The target is an antitoxin SocA-like Panacea domain-containing protein from an unclassified Pseudoalteromonas.

Target sequence: MGYPAKVIANAFLDKAEQAGTTLTPMKLQKLIYYAHGWYLAIKNQPLIDEYIEAWDYGPVVSSVYSEFRNFGAAPIYSRATLWDQQQQNYVVPKPKQTDCDLHSLIDAIWNSYSQYDALKLSEMTHLEGAPWHTVKKKYPDFRNVQIPNEVIFDYFSAMLPKEEVANS

Starting nanobody, numbered sequentially along the chain: QVQLVESGGGLVQAGGSLRLSCAASGFKYPIIYMAWYRQAPGKEREWVAAINLVLGFTKYADSVKGRFTISRDNAKNTVYLQMNSLKPEDTAVYYCYVFDGKSYWGQGTQVTVSA

Computed backbone of the complex, before any changes:
């Protein structure tokens, strides 16, 4: 069962605040993407319950784009809100505190990727064989094509430790 | 350009220990996956240990589990293989391997375990 992408967005924004730094919208999108990819690989379940689309600068979740578009390339200083049906109000959604696997993943993604700026992270998503490149190669004339979770899973799971037959 | 440089091989008596190092340089993007393979004379190359550098997950071949430990130094793009309780059947050339969508191999370092 997946989270709304805004939940994951807020988790990374909290992580940045705790670290004394900020995130731009494009960098936030890439962190969400990497979290989704690694979670999918290790759990065989989607982290977010929304589609990831192949935009010009890499994978994007449209709901998160819409939430933070007004910041442009500037740092985000707000949090995403989501309608809470039980409270009948907008709330700042957060991951369940008891989801230890997610919290460990957020830490791992932060520690591994947060040192790179948005442009570098974008370039990494464009590498040959990466999910963005795979769908853009298949659909070169279409914009904002959905990147299937199967394509994402195949890419990230190939980098988990396992027995391999190496070719020279 | 891209280089993988192994070091730390040598001759050791059975029961002894060695620590192999693999220093990676020239990669444009973060290295995600590193592994050790080995090849004894007249045998096929076999996988020994691997580490995912994002998640920190490790895995070992059954033949070395409990005796070998793969680890990393994040600051130096270096991966280590600590080999304890060495046996003559561990004698091989040990190769460092990186996968980032393409396969990269080091030139290997000789480990010889005498009876």
């Amino acid at each position: 069962m997946g989270y709304p992408a805004k939940v994951i967005a807020n988790a990374f924004l909290d992580k940045a605040e705790q670290a004394g730094t900020t995130l731009t919208p494009m960098k936030l999108q890439k962190l969400i993407y990497y979290a989704h990819g690694w979670y999918l690989a290790i759990k065989n379940q989607p982290l977010i319950d929304e589609y990831i689309e192949a935009w010009d600068y890499g994978p994007v979740v449209s709901s998160v784009y819409s939430e933070f578009r007004n910041f442009g390339a500037a740092p985000i200083y707000s949090r995403a809100t989501l309608w809470d049906q039980q409270q009948q109000n907008y709330v700042v959604p957060k991951p369940k505190q008891t989801d230890c696997d997610l919290h460990s993943l957020i830490d791992a993604i932060w520690n591994s990727y947060s040192q790179y700026d948005a442009l570098k992270l974008s370039e990494m998503t464009h590498l040959e064989g990466a999910p963005w490149h795979t769908v853009k190669k298949k659909y070169p004339d279409f914009r904002n094509v959905q990147i299937p979770n199967e394509v994402i899973f195949d890419y990230f799971s190939a980098m988990l430790p396992k027995e391999e037959v190496a070719n020279s | 350009q891209v280089q993988l440089v192994e070091s730390g091989g040598g001759l050791v008596q059975a029961g002894g220990s060695l620590r192999l190092s693999c220093a990676a340089s020239g990669f444009k993007y973060p290295i995600i996956y590193m592994a050790w393979y080995r090849q004894a004379p007249g045998k096929e190359r076999e996988w020994v240990a691997a580490i995912n550098l994002v998640l920190g997950f490790t895995k070992y071949a059954d033949s070395v589990k409990g005796r070998f430990t793969i680890s990393r130094d994040n600051a130096k793009n270096t991966v280590y293989l600590q080999m304890n309780s060495l046996k003559p059947e561990d004698t091989a050339v040990y190769y460092c391997y990186v996968f980032d969508g393409k396969s990269y191999w080091g030139q290997g370092t000789q480990v010889t375990v005498s009876a």

Every structure and binding outcome described here comes from computation, and none from experiment.

The first variant makes four edits to the starting nanobody: tyrosine 29 to tryptophan, tyrosine 33 to alanine, alanine 50 to leucine and lysine 59 to arginine. Predicted binding is sharply reduced. In the parent, Tyr29 of CDR1 lies against the target's Lys120, Glu123, Met124 and Leu127 and forms a hydrogen bond with Glu123. The binder's Tyr33 rests on target Met159 and Leu160 and bonds to Glu164, while Ala50 and Lys59 of CDR2 both meet target Pro161. The variant has no reliable modelled pose, so its contacts cannot be read, and the loss cannot be assigned to any one edit.

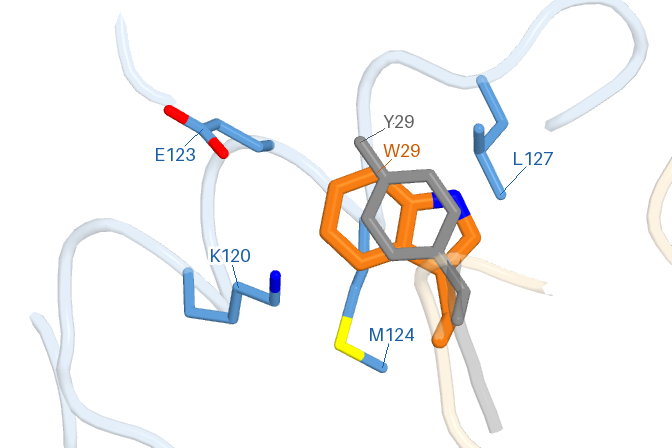
Tyrosine 29 to tryptophan beside target Lys120, Glu123, Met124 and Leu127, with the old side chain in gray, the new one in orange and the target's residues in blue. The close-ups each come from a single predicted structure, whose polar contacts are dashed; the text goes by what most predictions agree on, which may be fewer bonds.

Changing leucine 55 to phenylalanine, in CDR2, gives a better predicted binder. The leucine touches only the target's Trp38, whereas the phenylalanine keeps that contact and reaches Ile42, Leu105 and Ala108 as well. These helical residues form a nonpolar patch, which the broad aromatic ring probably covers more completely. Elsewhere the binder's Asn52 loses touch with Trp38, but Phe57 gains target Leu160, Phe99 gains Ala158, and Asp100 makes a backbone hydrogen bond with Tyr155. This variant becomes the parent.

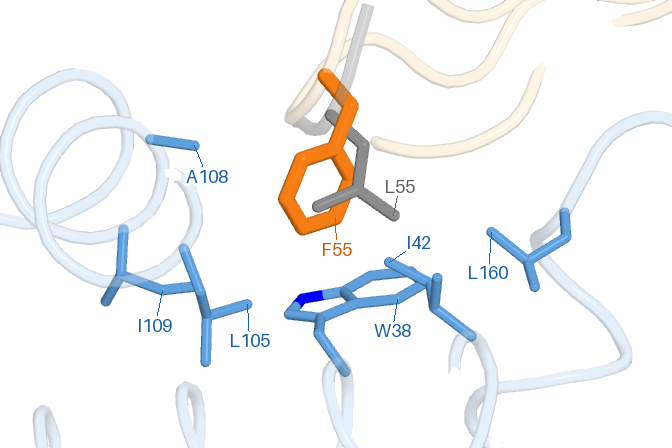
Leucine 55 to phenylalanine, with target Trp38, Ile42, Leu105, Ala108, Ile109 and Leu160.

With tyrosine 33 changed to tryptophan, the predicted effect is strongly negative. The parent's tyrosine sits against Met159 and Leu160, where a target helix gives way to a loop, and no dependable pose emerges for its replacement. Tryptophan preserves aromatic character, but its larger fused rings may not fit the space that tyrosine occupies.

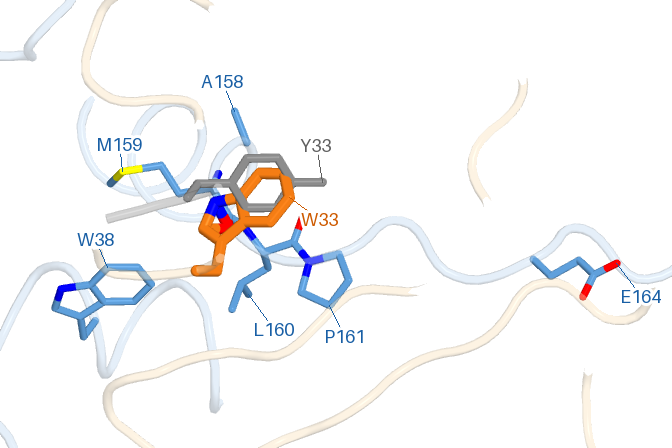
Tyrosine 33 to tryptophan, near target Trp38, Met159, Leu160 and Pro161.

The edit of valine 54 to alanine, in CDR2, makes a much poorer predicted binder. Valine nestles against the target's Trp38, Ser112 and Tyr113 and makes a backbone hydrogen bond with Ser112. Alanine retains the bond but gives up the packing, and the neighbouring Phe55 loses its contact with target Ile42. Because the hydrogen bond survives, the value of this position seems to lie in valine's methyl groups, which fill space beside the target's aromatic rings.

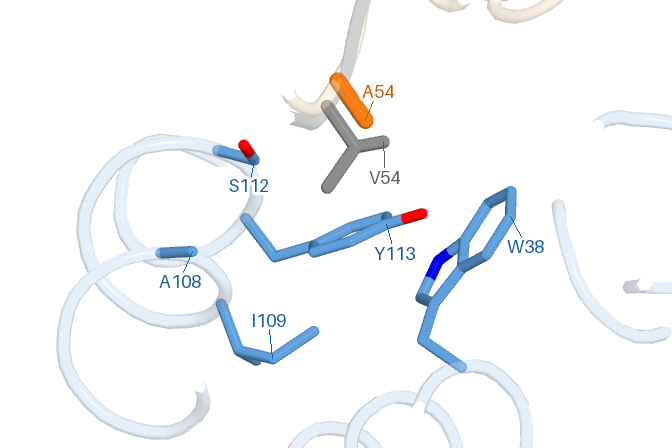
Valine 54 to alanine, with target Trp38, Ser112 and Tyr113.

Another variant combines leucine 53 to alanine, phenylalanine 55 to asparagine, threonine 58 to glycine and aspartate 100 to serine. Its predicted binding is greatly reduced, and it cannot be placed on the target with confidence. In the parent, Leu53 only grazes target Ser112, Thr58 only grazes Pro161, and Asp100 of CDR3 makes its backbone bond with Tyr155. Phe55 has much more to lose, and a small polar amide is ill suited to the patch around target Trp38 and Leu105. That edit is a plausible cause, although it is not tested apart from the others.

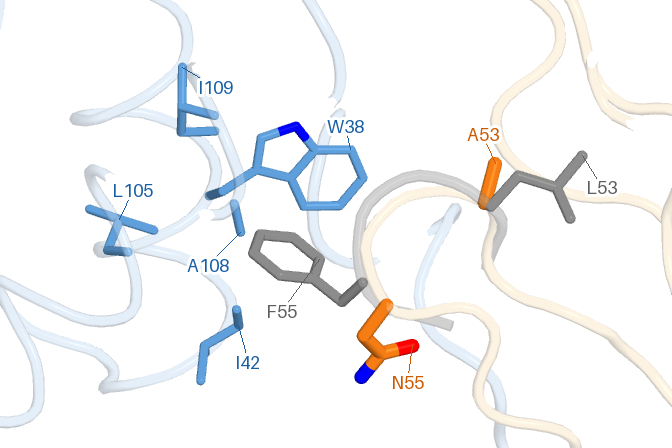
Phenylalanine 55 to asparagine and leucine 53 to alanine, laid onto the parent's pose near target Trp38, Ile42, Leu105 and Ala108.

When lysine 59 is changed to arginine on its own, predicted binding is essentially unchanged. The lysine leans on target Pro161, and the arginine extends along the same loop to Lys162 and Glu163. Both side chains are long, flexible and positively charged, so they may serve equally well here. The extra contacts bring no evident benefit, and the parent keeps its lysine.

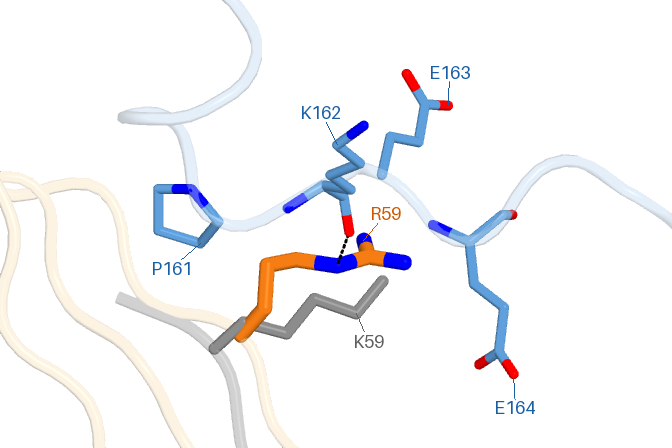
Lysine 59 to arginine, alongside target Pro161, Lys162, Glu163 and Glu164.

Replacing tyrosine 29 with isoleucine has a large negative predicted effect. Isoleucine still reaches the target's Met124 and Leu127, but it loses Lys120 and Glu123, including the hydrogen bond to the glutamate. The binder's Lys102 also parts from target Glu128. This stretch of the target mixes nonpolar and charged groups. Tyrosine probably suits it because the ring can lie along the carbon chains while the hydroxyl engages a carboxylate, and isoleucine supplies only part of that chemistry.

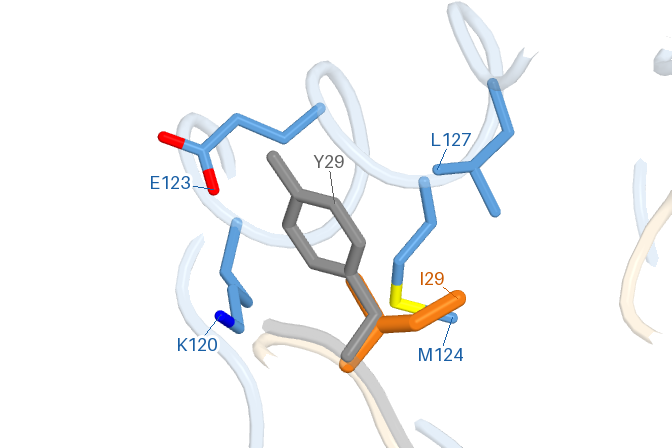
Tyrosine 29 to isoleucine, with target Lys120, Glu123, Met124 and Leu127.

The single edit of tyrosine 33 to alanine leaves predicted binding far below the parent's. Alanine removes the ring that covers target Met159 and Leu160, and the complex no longer has a trustworthy pose. The same edit is part of the first variant and could be enough to explain that loss, though this does not clear its companions. With tryptophan also disfavored, the site appears sensitive to both too much bulk and too little.

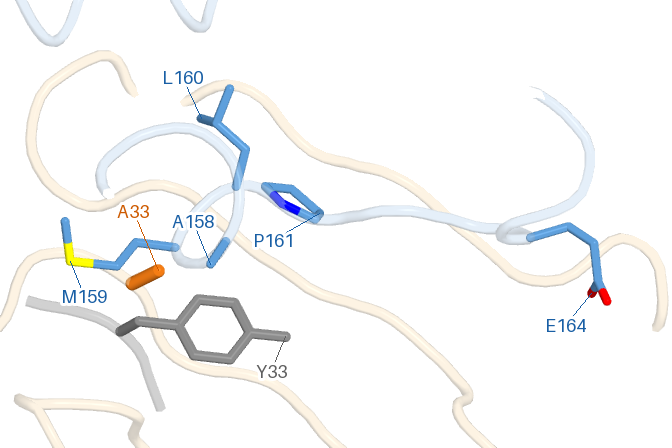
Tyrosine 33 to alanine, beside target Ala158, Met159, Leu160 and Pro161.

In CDR1, proline 30 to isoleucine produces a far poorer predicted binder. The proline packs against the target's Tyr116 and Met124, while the isoleucine variant yields no convincing pose. Isoleucine is nonpolar too, but it branches right next to the backbone and lacks proline's restraining ring. Either difference might disturb the fit of the loop, and there are no contacts to decide between them.

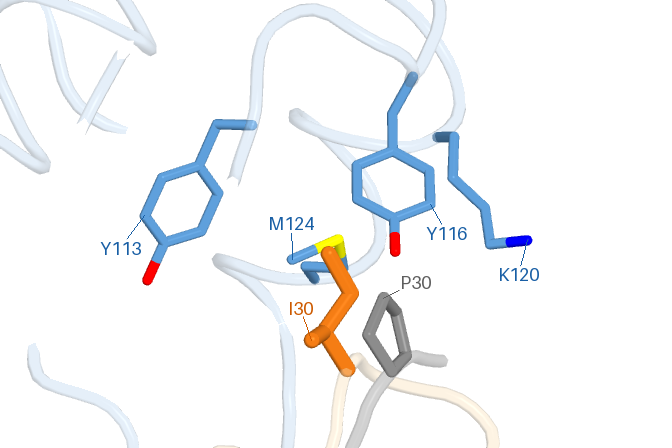
Proline 30 to isoleucine, laid onto the parent's pose near target Tyr113, Tyr116, Lys120 and Met124.

For leucine 53 to tyrosine, the predicted effect is heavily negative. The parent's leucine barely brushes target Ser112, and the variant has no secure pose, so the contacts do not explain the result. One possibility is that a large ring upsets the shape of CDR2, which must present the adjacent Val54 and Phe55 to the target.

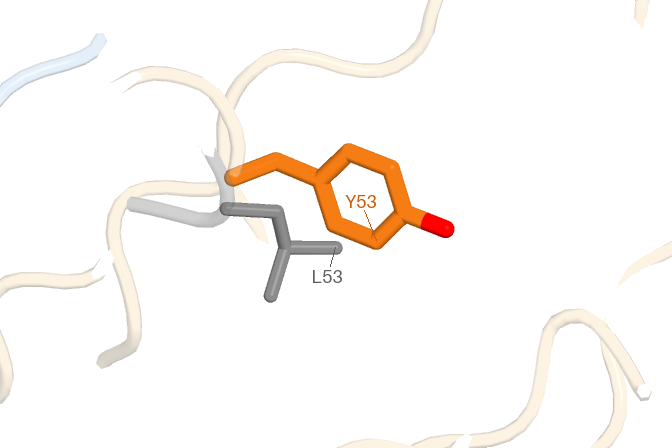
Leucine 53 to tyrosine, laid onto the parent's pose, with no target residue close enough to be drawn.

Predicted binding is also much reduced by changing proline 30 to alanine. The smaller residue loses target Met124 and keeps only a faint contact with Tyr116. The change spreads to the binder's Tyr29, which loses both its packing against Lys120 and its hydrogen bond to Glu123. Position 30 thus seems to need enough suitably shaped bulk to meet the target and keep its neighbour seated.

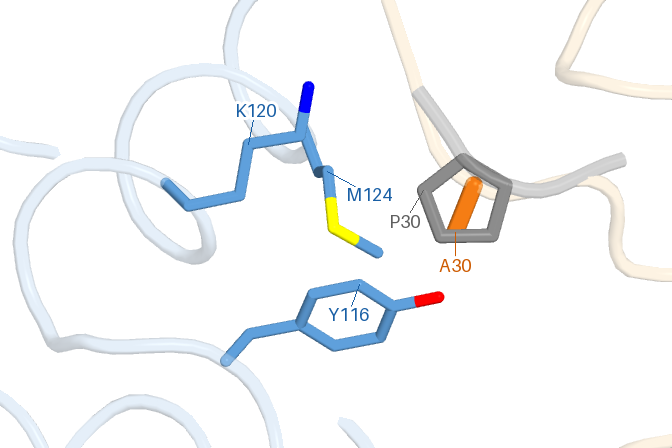
Proline 30 to alanine, with target Tyr116, Lys120 and Met124.

A variant with tyrosine 33 changed to methionine is a substantially poorer predicted binder. Methionine only skims the target's Met159 and does not reach Leu160. Farther away, the binder's Val54 loses its backbone bond with Ser112, Phe99 loses Ala158, and the framework residue Trp47 loses Glu164. A flexible nonpolar chain apparently cannot stand in for the flat tyrosine ring, and the scattered losses suggest that the ring helps set how the whole nanobody sits.

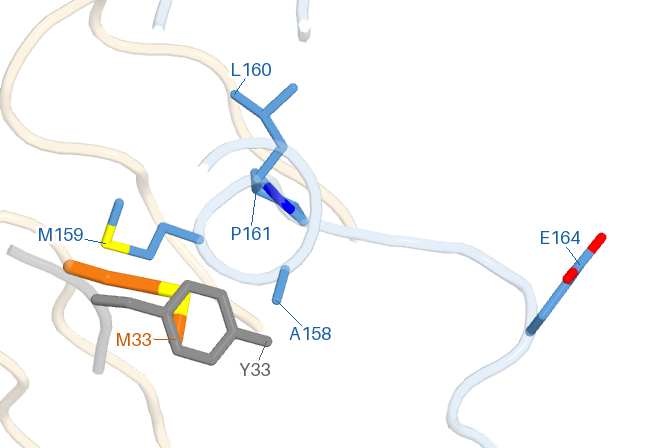
Tyrosine 33 to methionine, near target Ala158, Met159, Leu160 and Pro161.

Changing isoleucine 32 to proline, in CDR1, has a positive predicted effect. Isoleucine contacts the target's Trp38 and Met159, and proline keeps only Met159. The binder's Phe55 gains target Ile109 but loses Ile42 and Leu105, and Trp47 loses Glu164. These contacts do not account for the improvement. Proline restricts backbone rotation, so it may favor a loop shape that suits the target, but that is an inference. The variant becomes the parent, carrying both Pro32 and Phe55.

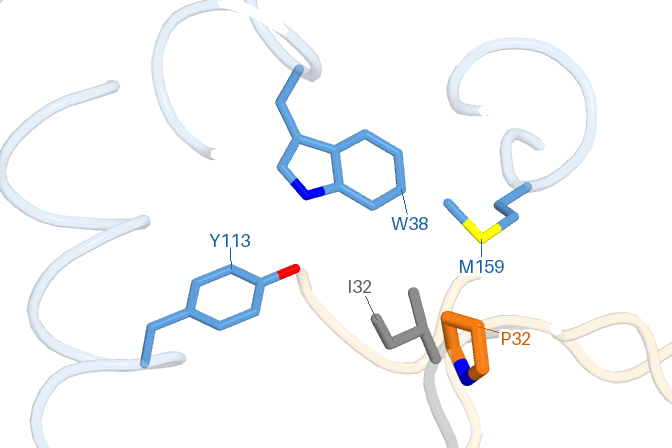
Isoleucine 32 to proline, with target Trp38, Tyr113 and Met159.

The next variant brings together proline 30 to leucine, leucine 53 to isoleucine, phenylalanine 99 to alanine and aspartate 100 to arginine. Predicted binding is improved. Where the parent's Pro30 touches only target Tyr116, leucine packs against both Tyr113 and Tyr116 and adds a backbone hydrogen bond with Tyr116. Leucine is larger than alanine and branches farther from the backbone than isoleucine, which may explain why it is accommodated, although the surrounding sequence now differs too. Ile53 lightly touches target Ser112, where Leu53 has no consistent contact.

In CDR3, Ala99 gives up most of the phenylalanine's contact with target Ala158 and Met159. Arg100 trades the aspartate's backbone bond with Tyr155 for packing against Leu127 and Met159, a role open to arginine because of its long carbon chain. Meanwhile the binder's Tyr29 exchanges Leu127 for Tyr116, Pro32 gains Trp38, and Val54 packs against Ser112 while losing its bond there and its contact with Tyr113. No single edit can take the credit, and all four pass into the new parent.

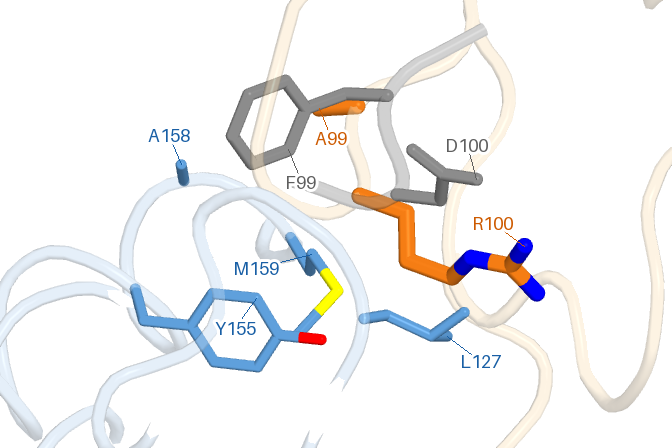
Aspartate 100 to arginine and phenylalanine 99 to alanine, with target Leu127, Tyr155, Ala158 and Met159.

Combining tyrosine 29 to threonine, leucine 30 to isoleucine, phenylalanine 57 to isoleucine and lysine 59 to leucine gives a much poorer predicted binder. No credible pose is found, and each edit replaces a residue that is engaged in the parent. Tyr29 bonds to target Glu123, Leu30 meets Tyr113 and Tyr116, Phe57 covers Ile42, Leu160 and Pro161, and Lys59 now forms a salt bridge with Glu163 that leucine cannot make. The loss agrees with the earlier single edits to isoleucine at positions 29 and 30, but the share of each edit here is unknown.

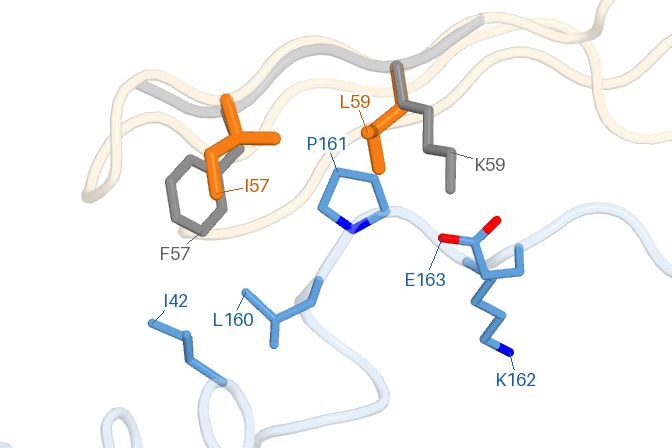
Lysine 59 to leucine and phenylalanine 57 to isoleucine, laid onto the parent's pose near target Ile42, Leu160, Pro161 and Glu163.

With tyrosine 33 changed to arginine, predicted binding is steeply reduced. The tyrosine packs against target Met159, Leu160 and Pro161. Arginine retains the Met159 contact, forms hydrogen bonds with the backbone of Ala158 and Leu160, and makes a salt bridge with Glu164, but it also brings its positive charge close to the target's Lys162. The binder's Lys59 loses its salt bridge with Glu163, and Arg100 loses Leu127. The new polar contacts probably fail to repay the lost ring packing, the charge repulsion and the cost of drawing a charged group out of water.

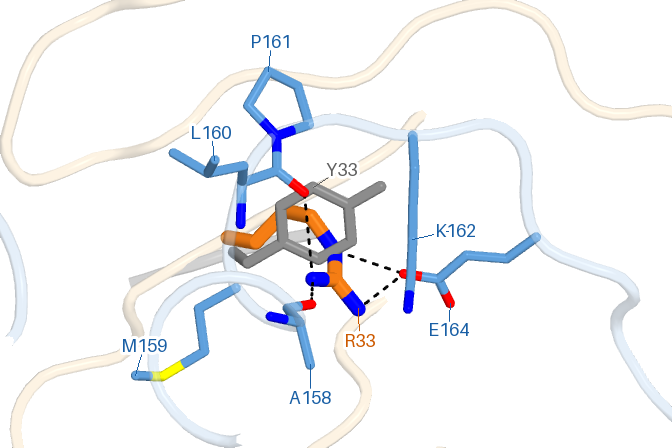
Tyrosine 33 to arginine, among target Ala158, Met159, Leu160, Pro161, Lys162 and Glu164.

The best design overall carries Leu30, Pro32, Ile53, Phe55, Ala99 and Arg100. It is a far better predicted binder than the starting nanobody, and its interface is modelled with confidence.

Final sequence: QVQLVESGGGLVQAGGSLRLSCAASGFKYLIPYMAWYRQAPGKEREWVAAINIVFGFTKYADSVKGRFTISRDNAKNTVYLQMNSLKPEDTAVYYCYVARGKSYWGQGTQVTVSA

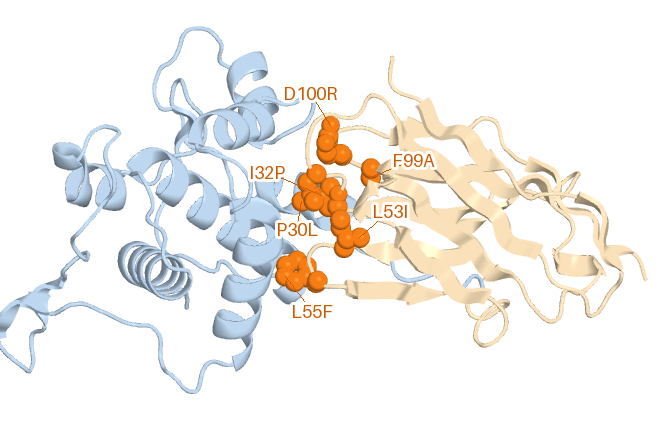
The whole final complex, with the target in pale blue, the binder in pale orange and the side chains that differ from the start as orange spheres.

For this target, the predictions favor closely fitted aromatic and nonpolar side chains in CDR1 and CDR2. The binder's Phe55 covers the patch of target Trp38, Ile42, Leu105 and Ala108, with Val54 filling the space beside Trp38 and Ser112. Tyr33 lies on target Met159, Leu160 and Pro161, and Phe57 shares that loop. Tyr29 offers both a ring for the surface around target Met124 and a hydroxyl for Glu123. Proline is preferred to isoleucine at binder position 32, and position 30 accepts proline or, in the company of other edits, leucine against target Tyr116.

Around this core, the binder's Arg100 lies against target Leu127 and Met159, and Lys28, Lys59 and Lys102 pair with target Glu123, Glu163 and Glu128. The separate worth of these contacts is untested, though arginine appears to serve as well as lysine at position 59. The predictions argue against tryptophan, alanine, methionine or arginine at binder position 33, isoleucine at 29, alanine or isoleucine at 30, tyrosine at 53 and alanine at 54. They favor keeping the well-fitted rings, even where a replacement offers more hydrogen bonds.